# Substitutions in a nanobody designed against a metal-sulfur cluster assembly factor

The target was a bacterial metal-sulfur cluster assembly factor, possibly a single domain of it. The site was a largely helical surface bordered by loops, and the binder was a 117-residue nanobody (VHH). None of these binders was made or assayed, so every structure and binding effect here is a prediction.

Target sequence: MRMRRDLKNIDDPIIKDILDLLIPIQDPELGLSIVDLGLVYDIRYDLDKKELEIDVTLTTPYCPWGDAMLNQIEEAVKGYKGFQKVSVNVVWDPPYNPMEMAEDYIKEMIGLY

Starting nanobody: QVQLQESGGGLVQAGGSLRLSCKASGITLSDYVTTWYRQAPGKERELVALITSTGFTLTVDSVKGRFTISRDNVQNTVYLEMNNLKPEDTAVYYCNANSVRRRENYWGQGTQVTVSS

Structure prediction before any mutation:
């Protein structure tokens, strides 16, 4: 079972760059950054094999635009550091909880207090 | 107090060039991802280019080869060099600085770019 990592506190320049590349990508229903919403659960890479895996969740399992968001994530990191195999995985565990996972200003914007 | 000041916009004829600047005070831009967005009237704000805290750059396909983003750490300024400008590049251009680690997100007020004929 894959776990959600605290990526924002990991001191790894590759993880920092990948998060930076993902910031402009928006959740299609909310129109807010998938990074600031806390939807990026994990980033794993292997420089020798040139493989990159990104685990994300969706705000709802019935989101019809989820494939487009996954394509945007893949395109944003394509070619970074010579990675040749990029996998974007949708994961559901732990269940998304914006009270725990989203940035404070996001909670105010979507009405969570 | 944090401020991002965009400058360098203006009126230019198609095929011309401009260089936009985003000068920061109150933060050090090399700790942030700095992004240029643009918004044309009646359209949604869209990504143009970004430079990561480590200096990696990305430009969108519609401006690739024409626009270049760079950062000067001494001047604490991010630039957008725009060449071979087209009327469809007409928009207000916004600078954004975001740090996931610091949980900070700042916007400038925008600078108008108008490309005629």
């Amino acid at each position: 079972m894959r776990m959600r990592r605290d990526l924002k506190n990991i001191d790894d320049p590759i993880i920092k760059d990948i998060l930076d590349l993902l910031i402009p990508i928006q959740d299609p229903e909310l129109g807010l950054s998938i990074v600031d919403l806390g939807l990026v659960y994990d980033i794993r890479y292997d420089l020798d094999k040139k493989e990159l895996e990104i685990d994300v969740t969706l705000t709802t399992p019935y989101c019809p635009w989820g494939d487009a968001m996954l394509n945007q994530i893949e395109e944003a990191v394509k070619g970074y550091k010579g990675f040749q195999k990029v996998s974007v995985n949708v994961v559901w565990d732990p269940p998304y909880n914006p009270m725990e996972m989203a940035e404070d200003y996001i909670k105010e914007m979507i009405g969570l207090y | 107090q944090v401020q991002l000041q965009e400058s360098g916009g203006g009126l230019v004829q198609a095929g011309g060039s401009l260089r936009l600047s985003c000068k920061a005070s109150g933060i050090t831009l090399s700790d942030y991802v700095t992004t240029w967005y643009r918004q044309a009237p009646g359209k949604e704000r869209e990504l143009v280019a970004l430079i990561t805290s480590t200096g990696f750059t990305l430009t969108v396909d519609s401006v690739k080869g024409r626009f270049t983003i760079s950062r000067d750490n001494v001047q604490n300024t991010v630039y957008l060099e725009m060449n071979n400008l087209k009327p469809e590049d007409t928009a207000v251009y916004y600078c954004n600085a975001n740090s996931v680690r610091r949980r900070e997100n700042y916007w400038g007020q925008g600078t108008q770019v108008t490309v005629s004929s």

Numbering runs sequentially along each chain and follows no antibody scheme. At the center of the site, a target helix displayed the acidic D17 and D20 beside the hydrophobic L19, L21 and I23. The nanobody met it mainly with two binding loops, CDR2 (including positions 52 to 58) and CDR3 (including 98 to 103). All substitutions were in the binder, each variant being built on the best design so far.

Variant 1 changed V to T at position 100 in CDR3, where valine lay against target K8, L19, I23 and V35. On this prediction, the substitution made no real difference to binding, and it was not kept. Threonine lost L19 but retained the other neighbors, probably because it has nearly the same branched shape as valine.

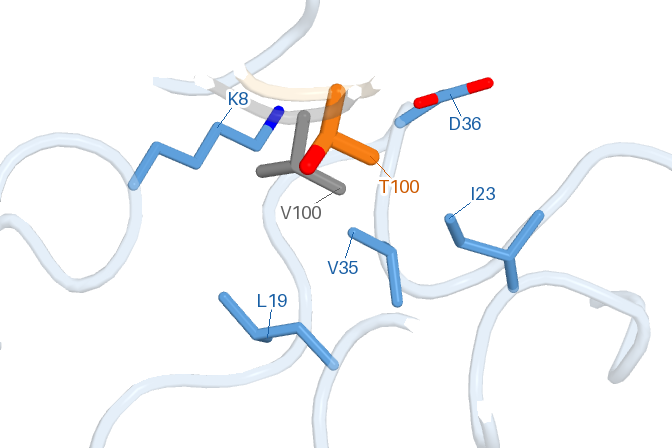
V to T at position 100, with the old side chain in gray, the new one in orange, and target K8, L19, I23 and V35 in blue. Only one of the repeated predictions is pictured each time, with dashes for its possible hydrogen bonds; the text goes by what most predictions agree on, which may be fewer bonds.

Variant 2 changed V to M at position 100, amid the same largely hydrophobic target residues. With methionine present, the binder's predicted hold loosened, so valine stayed. The complex could not be modelled reliably. Since threonine was tolerated, this spot may suit a compact side chain better than a long, flexible one.

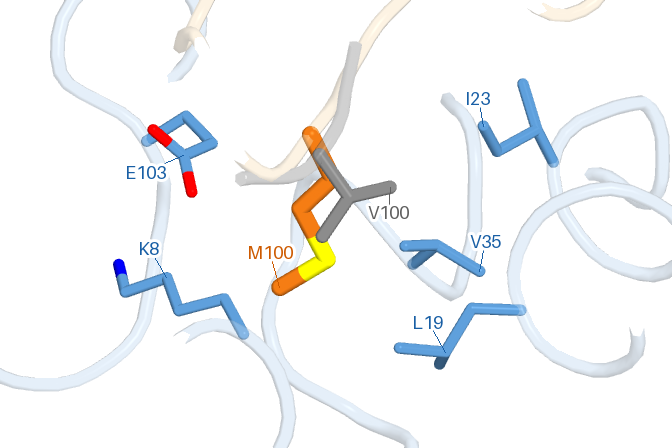
V to M at position 100, near target K8, L19, I23 and V35.

Variant 3 changed S to N at position 53 and N to T at position 98. The backbone of S53 had hydrogen-bonded to target D20, while N98 touched target I23. The complex was predicted to form far less readily, and both substitutions were dropped. No dependable binding arrangement emerged, and the loss could not be assigned to either change alone.

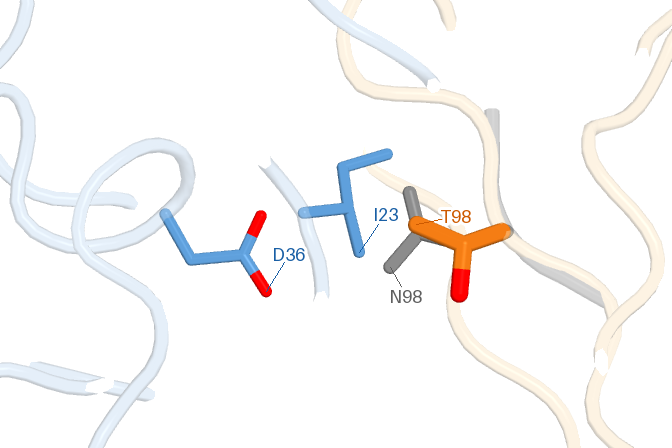
N to T at position 98, overlaid on the earlier design's pose, with target I23 and D36.

Variant 4 changed R to T at position 101 in CDR3, where arginine sat close to the similarly positive target K16. In the modelled complex, this variant bound more favorably and became the best design so far. Threonine only grazed target K8, and binder V100 lost touch with target V35. The gain therefore probably came from relieving charge repulsion.

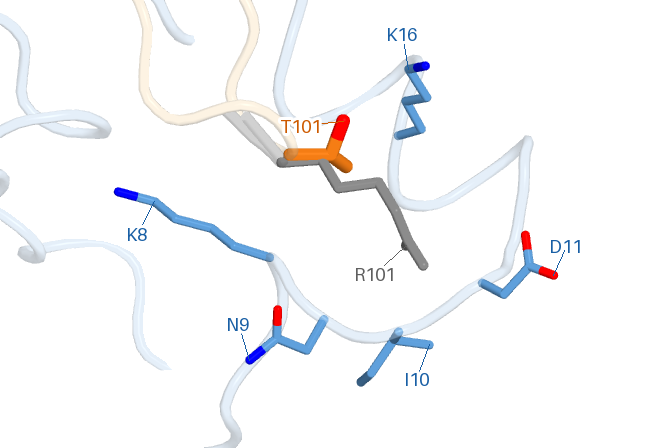
R to T at position 101, near target K8 and K16.

Variant 5 changed L to W at position 58 in CDR2, where leucine rested against target L21 and A76. The calculations indicated that this strongly disfavored complex formation, so leucine stayed. Tryptophan made only glancing contact with target L21, E75 and A76, although binder V100 regained target V35. The broad, rigid ring apparently could not settle where leucine fitted.

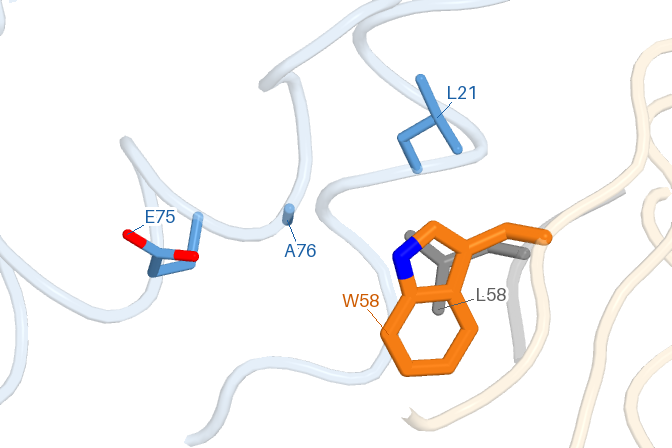
L to W at position 58, beside target L21, E75 and A76.

Variant 6 changed F to G at position 56 in CDR2, where the ring lay against target L21 and Y80. The result was predicted to be a much looser binder and was discarded. Its placement on the target was uncertain. Glycine has no side chain to cover that hydrophobic patch, and it may also have made the loop more flexible.

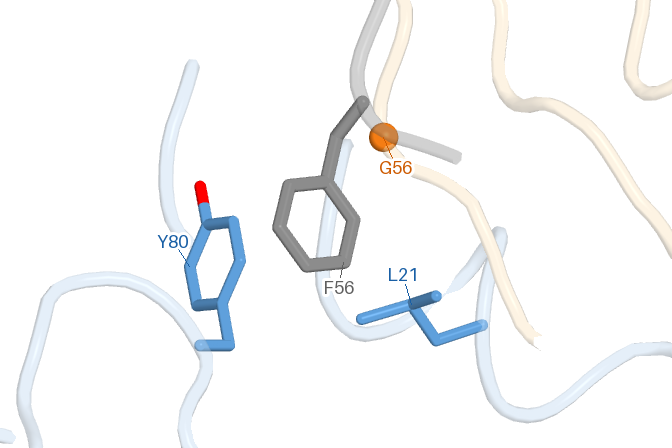
F to G at position 56, beside target L21 and Y80.

Variant 7 changed S to P at position 53, where serine hydrogen-bonded to target D20 through both backbone and side chain. On this prediction, binding became far weaker, and proline was rejected. There was no trustworthy model of the complex, but chemistry suggests a reason: proline has neither a backbone NH nor a hydroxyl to offer aspartate.

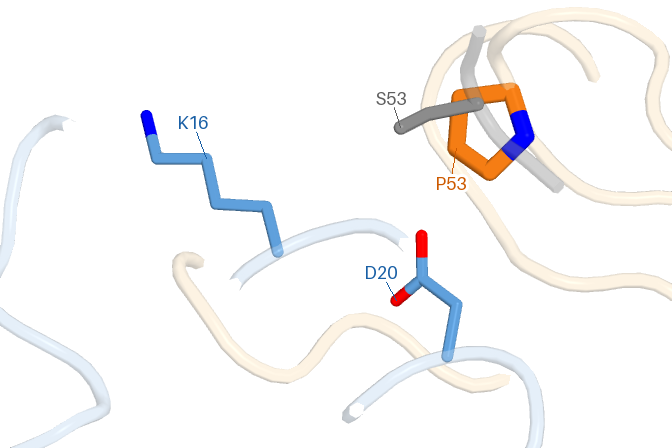
S to P at position 53, near target K16 and D20.

Variant 8 changed T to I at position 54 in CDR2, where threonine touched and hydrogen-bonded to target D17. With isoleucine present, the predicted hold loosened greatly, so the substitution was dropped. No clear docking arrangement was found. A bulkier side chain that cannot hydrogen-bond probably sat poorly beside the carboxylate.

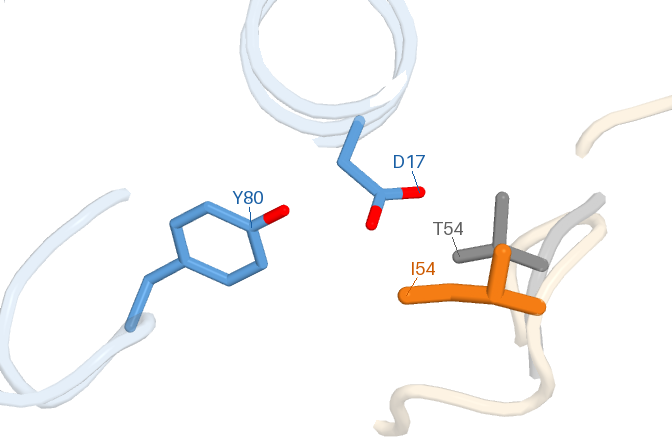
T to I at position 54, overlaid on the earlier design's pose, with target D17 and Y80.

Variant 9 changed S to R at position 53 and T to S at position 54, the residues hydrogen-bonded to target D20 and D17, respectively. The complex was predicted to form more readily, and both substitutions were carried forward. R53 kept the backbone bond, added a salt bridge to D20 and touched target K16, while S54 preserved the bond to D17. Elsewhere, binder V33 gained target I23 and binder V100 lost target L19. The salt bridge is a plausible explanation, though the two changes were not separated.

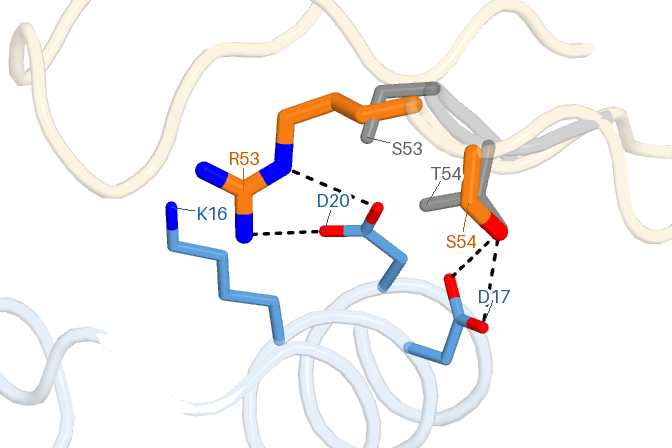
S to R at position 53 and T to S at position 54, with target K16, D17 and D20.

Variant 10 changed T to N at position 52 in CDR2, where threonine hydrogen-bonded to target D17 and lay against target D20 and L21. In modelling, this variant bound far less favorably than the best design so far and was set aside. Its position on the target was unresolved. Asparagine can also hydrogen-bond, so the loss of threonine's branched shape and methyl group may have mattered more.

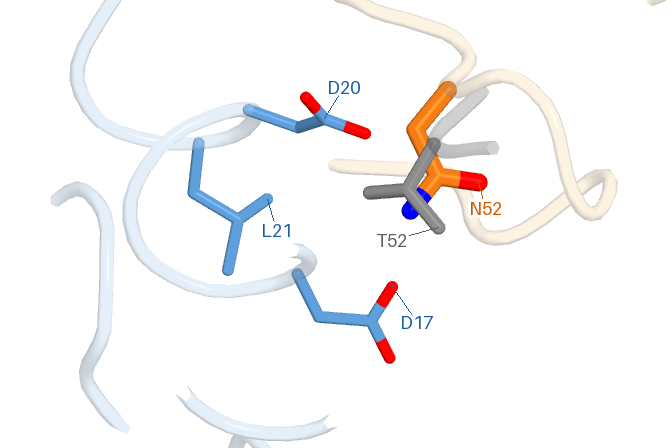
T to N at position 52, beside target D17, D20 and L21.

Variant 11 changed F to Y at position 56, the ring contacting target L21 and Y80. The calculations indicated that this was about neutral for complex formation, and phenylalanine stayed. Tyrosine touched the same residues, suggesting that the shared aromatic ring did the work.

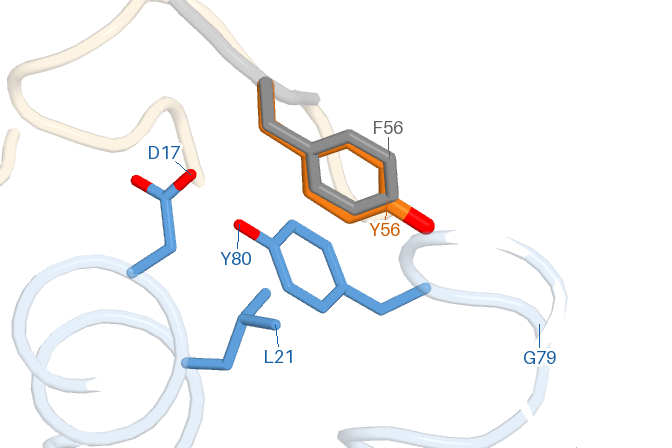
F to Y at position 56, near target L21, G79 and Y80.

Variant 12 changed T to H at position 52 and S to Y at position 54. Both old residues hydrogen-bonded to target D17, and T52 also touched target D20 and L21. The result was predicted to be a much looser binder, and neither substitution was kept. The complex could not be placed with any certainty. The rings may have crowded the helix, though either could have been responsible.

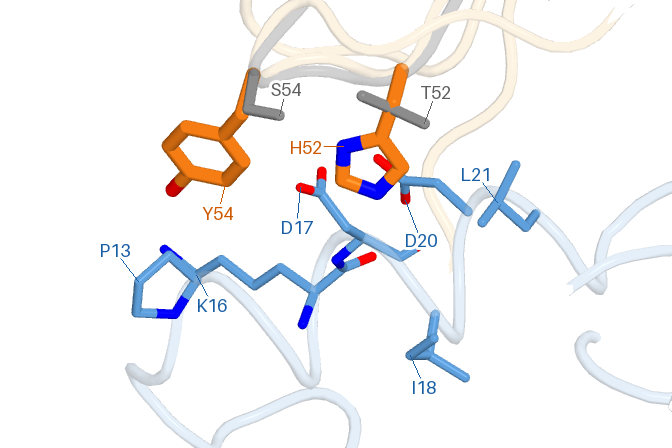
T to H at position 52 and S to Y at position 54, overlaid on the earlier design's pose, with target D17, D20 and L21.

Variant 13 changed S to G at position 54, where serine hydrogen-bonded to target D17. On this prediction, binding was essentially unchanged, and serine was retained. Glycine bonded to D17 through its backbone instead. The position thus seemed to need a small residue able to donate a hydrogen bond, with the hydroxyl itself optional.

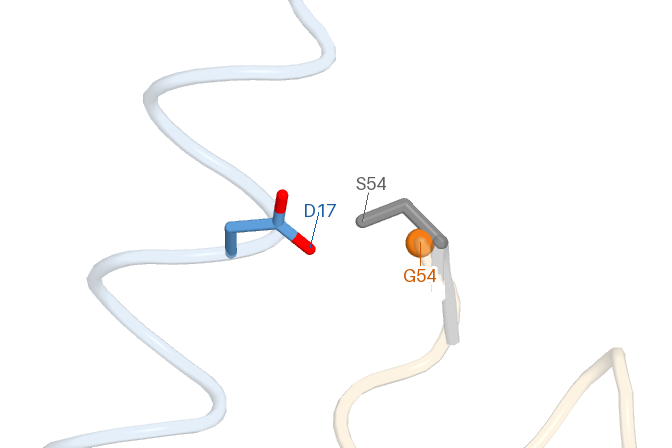
S to G at position 54, beside target D17.

Variant 14 changed T to I at position 52, where threonine bonded to target D17 and touched target D20 and L21. With isoleucine present, the predicted hold tightened, making this the best design so far. I52 gave up the hydrogen bond but fitted against D17, D20 and L21, and binder N105 gained contact with target Y105. Isoleucine branches next to the backbone, as threonine does and asparagine and histidine do not, so shape and hydrophobic contact probably outweighed the bond. The same swap had fared very differently at position 54.

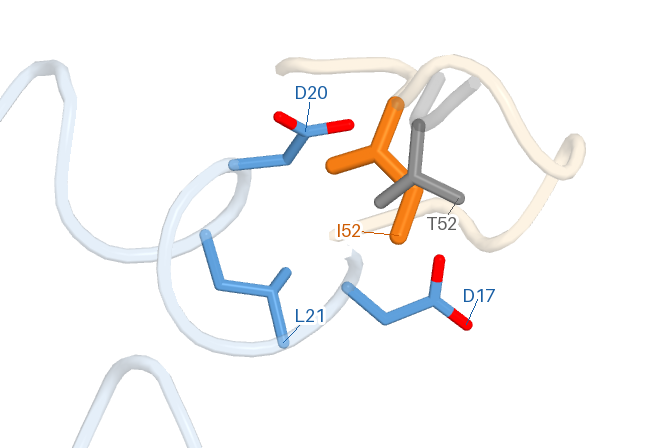
T to I at position 52, beside target D17, D20 and L21.

Variant 15 changed F to A at position 56, where the ring covered target L21 and Y80. The complex was predicted to form less readily, so alanine was not adopted. It made no lasting target contact, and binder L50 and N105 lost touch with target P24 and Y105, respectively. As with glycine, the likely cause was leaving the hydrophobic patch uncovered.

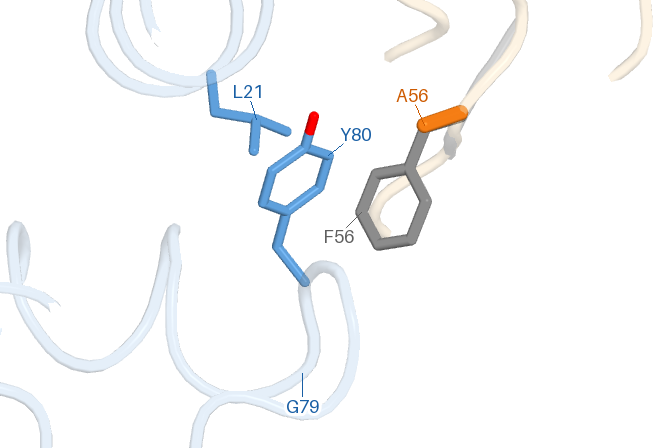
F to A at position 56, near target L21, G79 and Y80.

Variant 16 changed F to Y at position 56 and R to Y at position 103 in CDR3. F56 had contacted target L21 and Y80, and binder R103 had formed a salt bridge with target E103. In the modelled complex, this variant bound more favorably, and both substitutions were carried forward. Y56 kept the same neighbors, while Y103 hydrogen-bonded to E103 and lay against both it and target Y105. Binder L50 lost target P24, and binder N98 and N105 lost hydrogen bonds to target D36 and Y105, respectively. Tyrosine at 56 had been neutral in an earlier design, which points toward Y103, but that change was never tried alone.

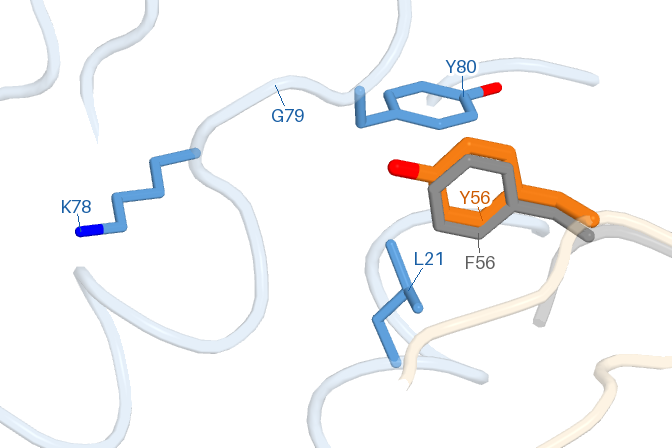
F to Y at position 56, with target L21, K78, G79 and Y80.

Variant 17 changed R to K at position 53, where arginine touched target D20 and held it by a salt bridge and a backbone hydrogen bond. The calculations indicated that this disfavored complex formation, so arginine stayed. Lysine made the same kinds of contact, and binder L50 even regained target P24, so the contacts did not explain the loss. Arginine's flat guanidinium group may simply pair better with the carboxylate.

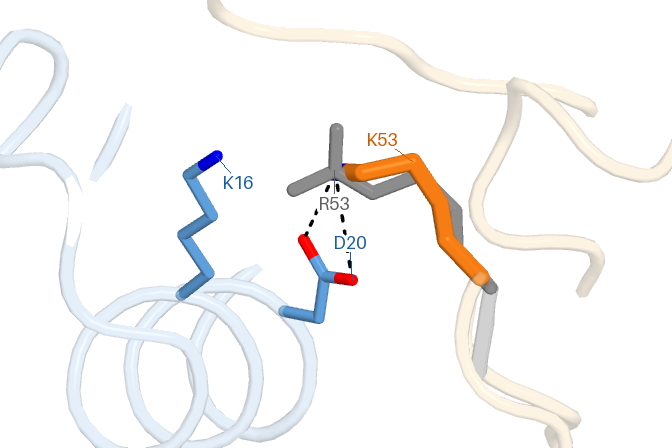
R to K at position 53, near target K16 and D20.

Variant 18 changed S to K at position 54 and Y to R at position 56. Serine had bonded to target D17, and tyrosine had covered target L21 and Y80. The result was predicted to be a far looser binder and was discarded. No reliable complex emerged. Lysine may have been too large and arginine a poor stand-in for the ring, but their effects could not be separated.

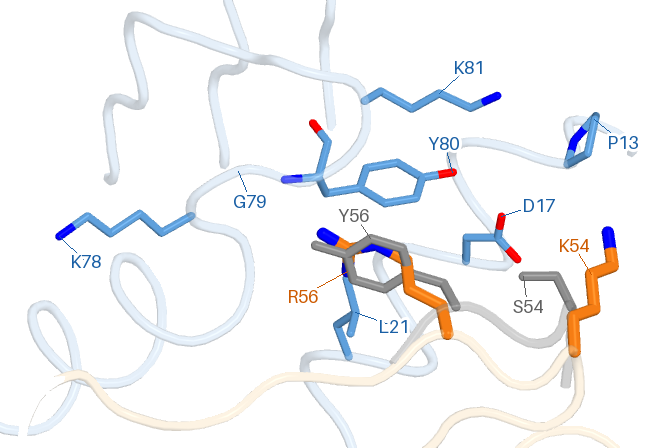
S to K at position 54 and Y to R at position 56, with target D17, L21 and Y80.

Variant 19 changed N to Q at position 98 in CDR3, where asparagine touched target I23. On this prediction, binding became stronger, and glutamine was kept. Q98 also touched I23, so the contacts offered no clear explanation, though its extra methylene may have improved the fit.

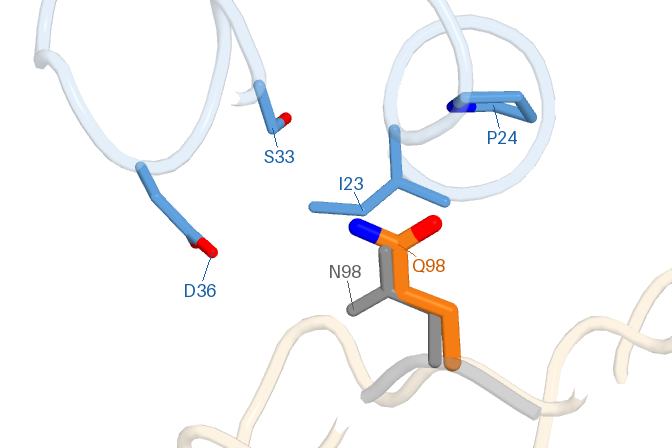
N to Q at position 98, near target I23, P24, S33 and D36.

Variant 19 was the best design overall, predicted to bind far better than the starting nanobody through a confidently modelled interface. Its new residues were I52, R53, S54, Y56, Q98, T101 and Y103.

Final nanobody: QVQLQESGGGLVQAGGSLRLSCKASGITLSDYVTTWYRQAPGKERELVALIIRSGYTLTVDSVKGRFTISRDNVQNTVYLEMNNLKPEDTAVYYCNAQSVTRYENYWGQGTQVTVSS

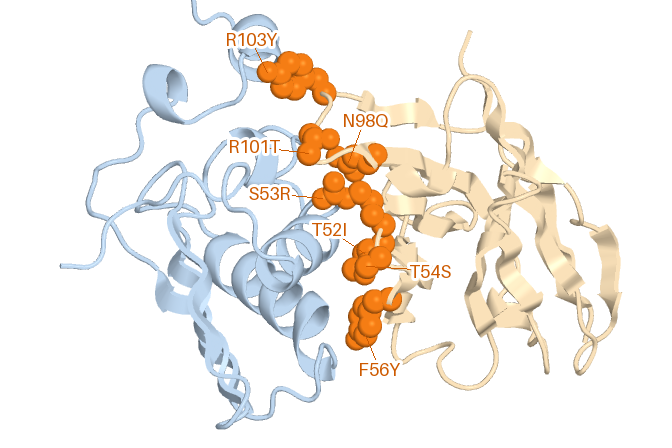
The whole final complex, with the target in pale blue, the binder in pale orange, and side chains that differ from the start as orange spheres.

The predictions favored a CDR2 closely fitted to target D17, D20 and L21. That meant a branched hydrophobic residue at binder position 52, arginine at 53 to pair with D20, and a small hydrogen-bond donor at 54 for D17. They favored an aromatic ring at 56 over target L21 and Y80, where the final tyrosine also bonded to the backbone of target G79 and Y80, and leucine at 58 against target A76.

Around target I23, the favored designs had V33 from CDR1, glutamine at 98 and a compact residue at 100. They also had an uncharged residue at 101 and, less certainly, tyrosine at 103 against target E103 and Y105. The predictions argued against asparagine at 52, proline or lysine at 53, bulk at 54, losing the ring at 56, tryptophan at 58, methionine at 100 and a positive charge at 101 near target K16. Binder D61 still sat near the like-charged target E75, a possible repulsion that no variant examined.